User: The target is small ubiquitin-related modifier (SUMO): MADEKKGSESEHINLKVLGQDNAVVQFKIKRHTPLRKLMNAYCDRAGLSMQVVRFRFDGQPINENDTPTTLDMEEGDTIEVYQQQTGGF
The starting nanobody, numbered sequentially like the target, is: QVQLVESGGGSVQAGGSLRLSCVASGDISSIREVGWFRQAPGKEREGVAALFRRDDISYYADSVKGRFTVSLDNAKNTVYLQMNSLKPEDTALYYCAARRLRGPFGLSPETADYWGQGTQVTVSA

The two are predicted to dock like this:
């Protein structure tokens, strides 16, 4: 069956979030949704604080206003979660 | 209080489809997350899919990705689980669950505030 959702024209996109424990969670969000909202949802699900983790795509930090569209993400792309090292005072 | 009532379970052959419904009633304005769990005989209850109501963000267990879709009809206060390309290993008792806004933890058997009664899905080879 042809999947009507596999093209770049789909309103929603499926993304994977890879934690440091190698667990992968698949999310479905709209392509224009700020990724900060996905990051908040992940942390809420995982029992983590946004203050202690960071999210990266292609090795680069995800900014609060980035969206799947602005980062040119493709179906099935992976966001990586890292423990943030707390800095100095 | 919130009541959750599931429907739509049944028997289907492998490759078939079913749509489960979960109708919510009562004080639903504070529900943050609604989702589906399943429990097969001899196995632990596992999360299948869930949806954050305000942000239209959903997430799925790896075992059902690409085959199942969770969605919300706000007008009917109903959450659906569309199950396509069903496999015998999808056979289980399926539960709707919801949680209110509470701390940083997501929806799990331990954090759910409300549960439905469950609806049986049986997929034959």
């Amino acid at each position: 069956m042809a999947d009507e959702k596999k093209g770049s024209e789909s309103e929603h996109i499926n993304l994977k979030v890879l934690g440091q424990d190698n667990a992968v969670v698949q999310f479905k969000i709209k392509r224009h949704t700020p990724l900060r909202k996905l990051m908040n949802a992940y942390c809420d699900r995982a029992g983590l604080s946004m203050q202690v983790v960071r999210f990266r795509f292609d090795g680069q930090p995800i900014n609060e206003n980035d969206t799947p569209t602005t980062l040119d993400m493709e179906e099935g792309d992976t966001i990586e979660v890292y423990q943030q090292q707390t800095g100095g005072f | 209080q919130v009541q959750l009532v599931e429907s739509g379970g049944g028997s289907v052959q492998a490759g078939g489809s079913l749509r489960l419904s979960c109708v919510a009633s009562g004080d639903i304005s504070s529900i943050r997350e609604v989702g589906w769990f399943r429990q097969a005989p001899g196995k632990e209850r596992e999360g299948v899919a869930a949806l954050f109501r305000r942000d239209d963000i959903s997430y799925y267990a790896d075992s059902v990705k690409g085959r199942f879709t969770v969605s919300l009809d706000n007008a009917k206060n109903t959450v659906y689980l569309q199950m396509n390309s069903l496999k015998p290993e999808d056979t289980a008792l399926y539960y709707c669950a919801a949680r209110r806004l509470r701390g940083p933890f997501g929806l799990s058997p331990e954090t759910a505030d409300y549960w439905g009664q469950g609806t049986q899905v049986t997929v034959s080879a």

Reply: All structures and binding outcomes here are predictions, with no affinity measurements behind them.

User: What does the first step, D55W in the nanobody's CDR2, do?

Reply: It is predicted to be strongly deleterious. D55 lies against the target's helix residue K37 and forms a salt bridge with it. Tryptophan removes the charge and adds a large ring, and either could explain why the variant has no reliable docked structure. The starting design remains the baseline.

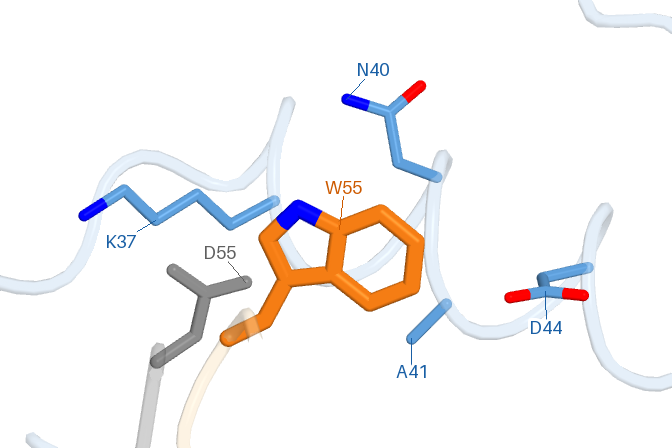
D55W near target K37, N40, A41 and D44, with the old side chain gray, the new one orange and target residues blue. Each close-up shows one of several predicted models, with close polar atoms joined by dashes; a bond that most other predictions lack is treated as absent in the text.

User: What about Y59K, in the same loop?

Reply: This substitution is also predicted to be highly deleterious. Y59 rests against the target's V25, F27 and R45, between strand and helix. Lysine gives up the aromatic surface and would bring a positive charge near R45, both plausible reasons why no dependable binding mode emerges.

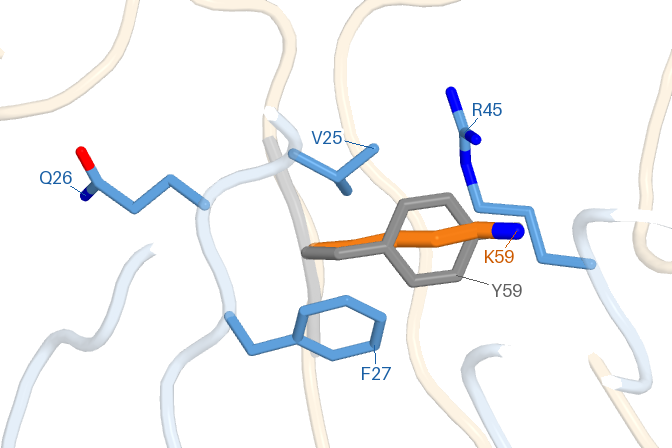
Y59K overlaid on the earlier pose, with target V25, Q26, F27 and R45.

User: How does S58T fare?

Reply: Small as it is, the change is predicted to be severely deleterious. S58 makes a backbone-to-backbone hydrogen bond with target K28, as paired strands do. Threonine could in principle keep that bond, yet the variant cannot be placed with confidence. Room may be tight, but the contacts alone do not explain it.

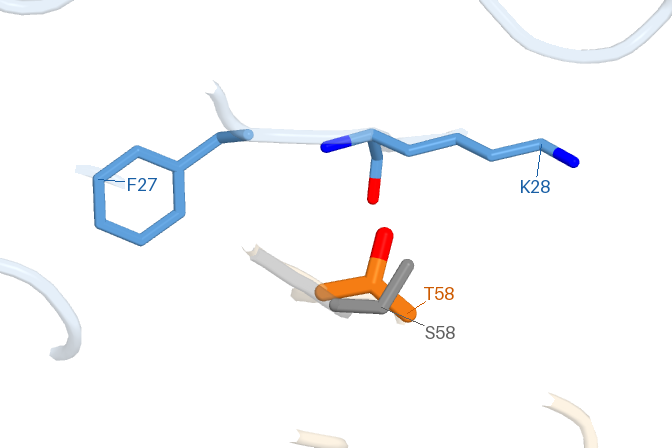
S58T superimposed on the earlier pose, beside target F27 and K28.

User: And D56E?

Reply: A large deleterious effect is predicted. D56 hydrogen-bonds to the target's H12, whereas the glutamate variant has no trustworthy pose. Since the charge is unchanged, the reach of the side chain probably matters.

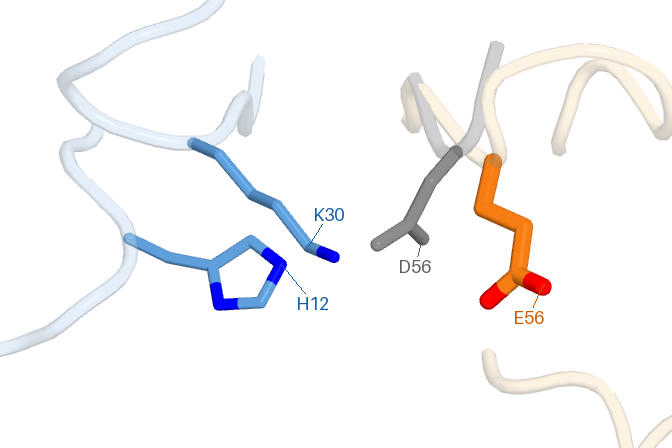
D56E laid onto the earlier pose, with target H12 and K30.

User: Back at position 58, what happens with S58F?

Reply: It is predicted to be deleterious, though less so than S58T. The modelled complex is again uncertain, so the backbone bond to target K28 cannot be confirmed. Both larger residues trail serine, but size alone cannot explain why the bulkier one does less harm.

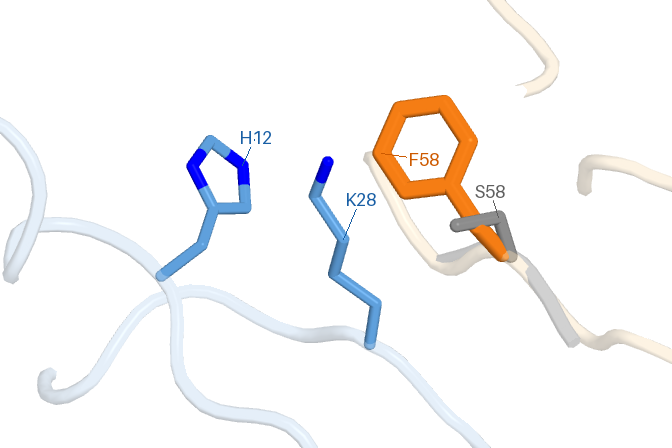
S58F with target H12 and K28.

User: What does G106T do in CDR3?

Reply: The prediction is strongly deleterious. G106 hydrogen-bonds through its backbone to the backbone of target D44, and with threonine no convincing complex appears. Glycine permits close approaches and backbone angles that a branched residue resists, which may be what this contact requires.

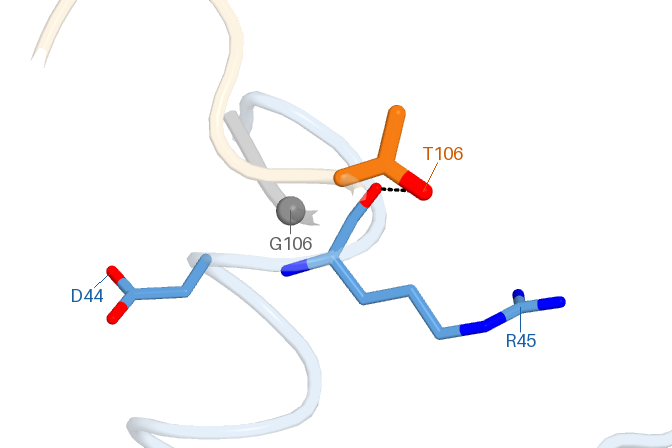
G106T beside target D44 and R45.

User: How about D56H?

Reply: That is predicted to be markedly deleterious. Histidine replaces the carboxylate that bonds to target H12 with a larger, mostly uncharged ring, and the docking becomes unreliable. Together with D56E, this suggests a preference for aspartate's short, acidic side chain. The baseline is still the starting design.

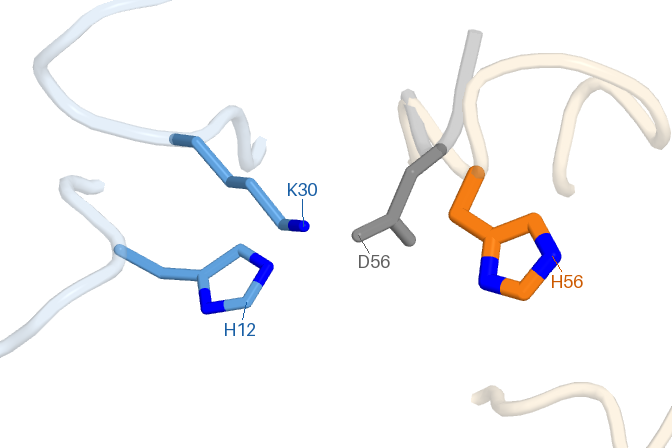
D56H overlaid on the earlier pose, near target H12 and K30.

User: What comes of F105G in CDR3?

Reply: F105G is predicted to be beneficial. F105 leans on the target's loop residue G47, while G105 instead forms a backbone-to-backbone hydrogen bond with target D44. Removing the ring may let CDR3 settle against the end of the helix. This variant becomes the baseline.

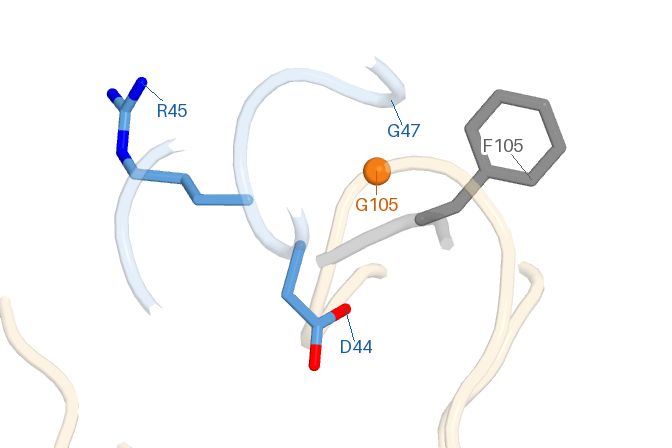
F105G with target D44, R45 and G47.

User: Next is R32Y/G105S, spanning CDR1 and CDR3. What is the result?

Reply: Together they are predicted to be beneficial. R32 has a salt bridge to target D44, which Y32 only grazes, and S105 keeps the backbone bond that G105 makes to D44. The R32 bridge therefore seems dispensable, but the contacts do not explain the gain, and neither substitution can be credited alone. Both join the baseline.

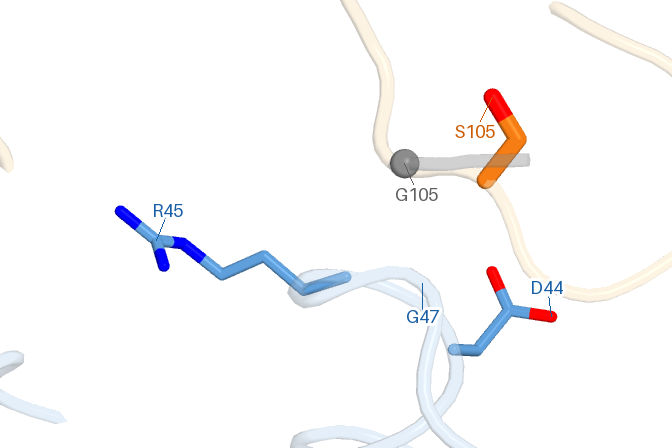
G105S with target D44, R45 and G47.

User: What does F52Y do in CDR2?

Reply: This step is predicted to be beneficial. F52 sits against A41 and D44 on the target helix. Y52 keeps that packing and adds hydrogen bonds to D44 and to the backbone of A41 and R45. The new hydroxyl probably satisfies polar groups that a bare ring cannot. The baseline now carries Y32, Y52 and S105.

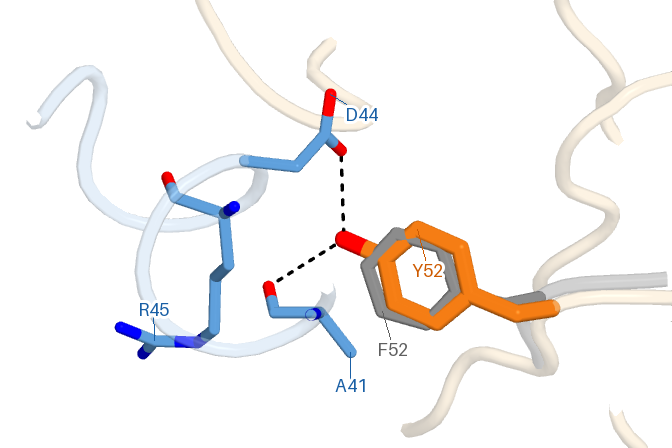
F52Y beside target A41, D44 and R45.

User: And I57T/S105Y, in CDR2 and CDR3?

Reply: The pair is predicted to be heavily deleterious. In the baseline, I57 nestles among target F27, I29, K37 and L38, while S105 now only brushes D44. The variant has no credible pose. Threonine would put a polar group in a largely hydrophobic groove and tyrosine would restore bulk at 105, so either could be responsible.

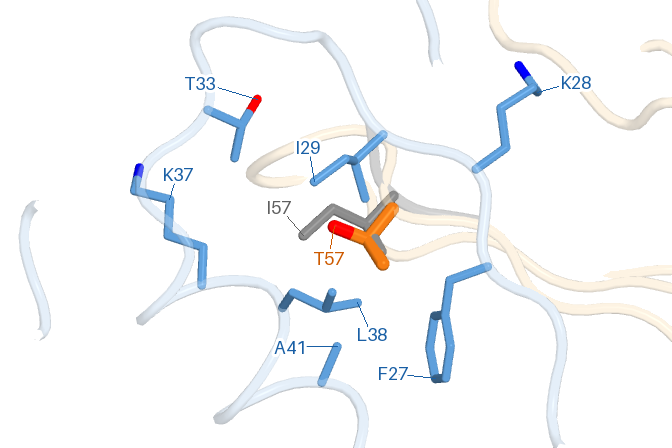
I57T laid onto the earlier pose, with target F27, K28, I29, T33, K37, L38 and A41.

User: What about I57A alone?

Reply: It too is predicted to be strongly deleterious. Alanine is too short to fill the space that I57 occupies between the target's strand and helix, and confidence in the complex is lost. With position 57 isolated, hydrophobic filling of this groove looks important. The baseline is unchanged.

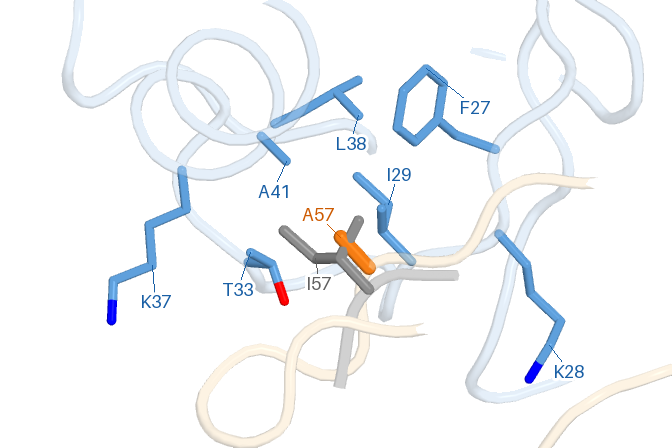
I57A superimposed on the earlier pose, with target F27, K28, I29, T33, K37, L38 and A41.

User: How does Y52F/D55E compare with the baseline?

Reply: The combination is predicted to be deleterious. F52 still touches target A41 but loses the tyrosine's hydrogen bonds and its packing against D44. E55 stays against target K37 without the salt bridge. The loss agrees with the earlier gain from F52Y, though the share due to D55E is unknown. Neither is kept.

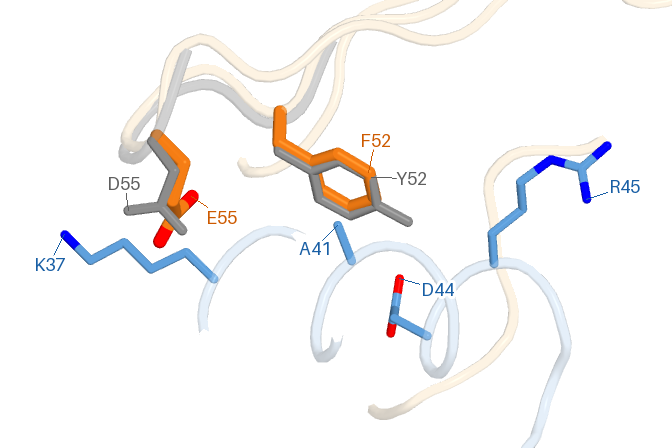
Y52F/D55E with target K37, A41, D44 and R45.

User: What happens with Y59Q?

Reply: A sharply deleterious effect is predicted. Q59 touches target F27 and R45 just as Y59 does, but other contacts disappear. I57 leaves target L38, and framework residues T69 and V70 lose their packing and backbone hydrogen bond, respectively, with target K28. Given Y59K as well, the ring may help seat the surrounding interface.

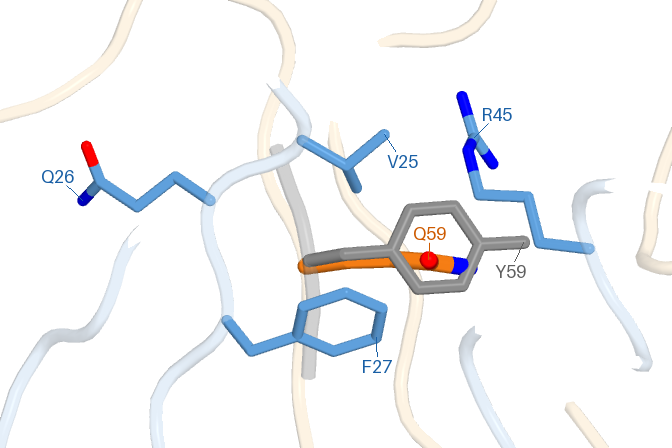
Y59Q with target V25, Q26, F27 and R45.

User: What about R99L in CDR3?

Reply: R99L is predicted to be highly deleterious. R99 forms a salt bridge with target D44, whereas leucine makes no lasting contact. The nanobody's R102 picks up a bridge to D44, and its E33 no longer sits near that like charge. Neither appears to compensate, and Y52 also loses its hydrogen bond and packing with D44.

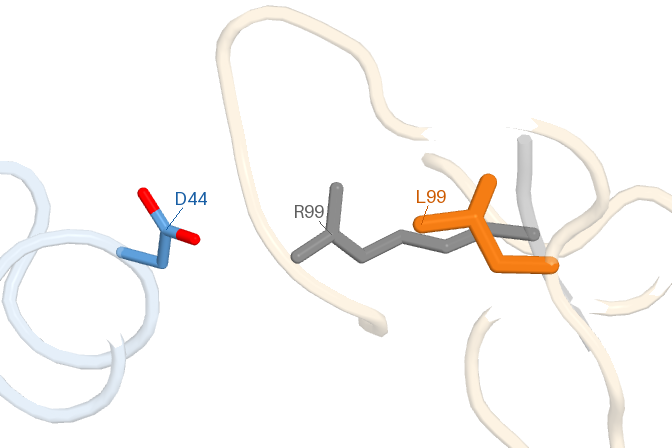
R99L and target D44.

User: And R99F?

Reply: Phenylalanine is likewise predicted to be strongly deleterious. It has no stable hold on the target, and the salt bridge is gone. E33 is again away from target D44, and Y52 again loses its contacts with that residue. Both hydrophobic substitutions suggest that R99 supplies the needed charge and helps keep D44 beside Y52.

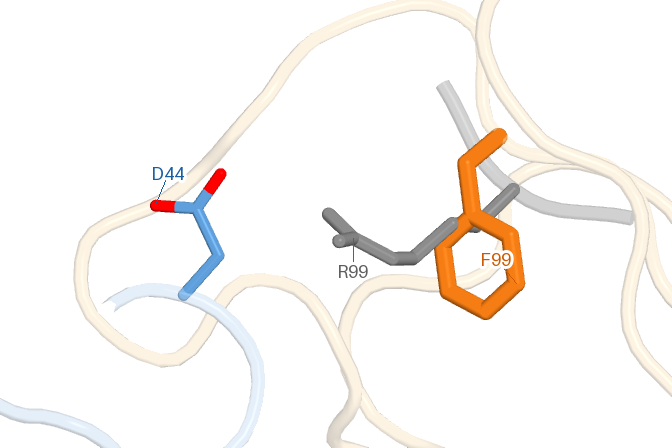
R99F and target D44.

User: Which design is best overall?

Reply: The baseline carrying R32Y/F52Y/F105S has a confidently modelled interface and is predicted to bind far better than the start: QVQLVESGGGSVQAGGSLRLSCVASGDISSIYEVGWFRQAPGKEREGVAALYRRDDISYYADSVKGRFTVSLDNAKNTVYLQMNSLKPEDTALYYCAARRLRGPSGLSPETADYWGQGTQVTVSA

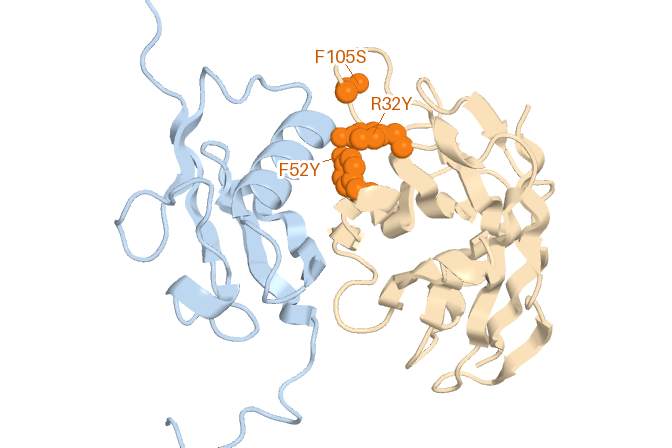
The final complex, with the target pale blue, the nanobody pale orange and side chains that differ from the start as orange spheres.

User: What does this target want from a binder?

Reply: The predictions favor a CDR2 fitted between the target's strand and helix. I57 supplies hydrophobic bulk against F27, I29 and L38, and Y59 lays an aromatic ring against F27 and R45. S58 and framework Y60 pair by backbone with target K28 and Q26, supported by the nanobody's K65, T69 and V70. Aspartates at 55 and 56 meet target K37 and H12.

Around target D44, the models favor tyrosine at 52 for packing and hydrogen bonds, arginine at 99 for the salt bridge, glycine at 106 for backbone contact, and a small residue at 105. Y32 is compatible, though never tested alone.

They disfavor shrinking I57, replacing the ring at 59 with a polar chain, removing the hydroxyl at 52, making 99 hydrophobic, or enlarging 55, 56, 58 or 106. Even the conservative D56E and S58T carry large predicted costs.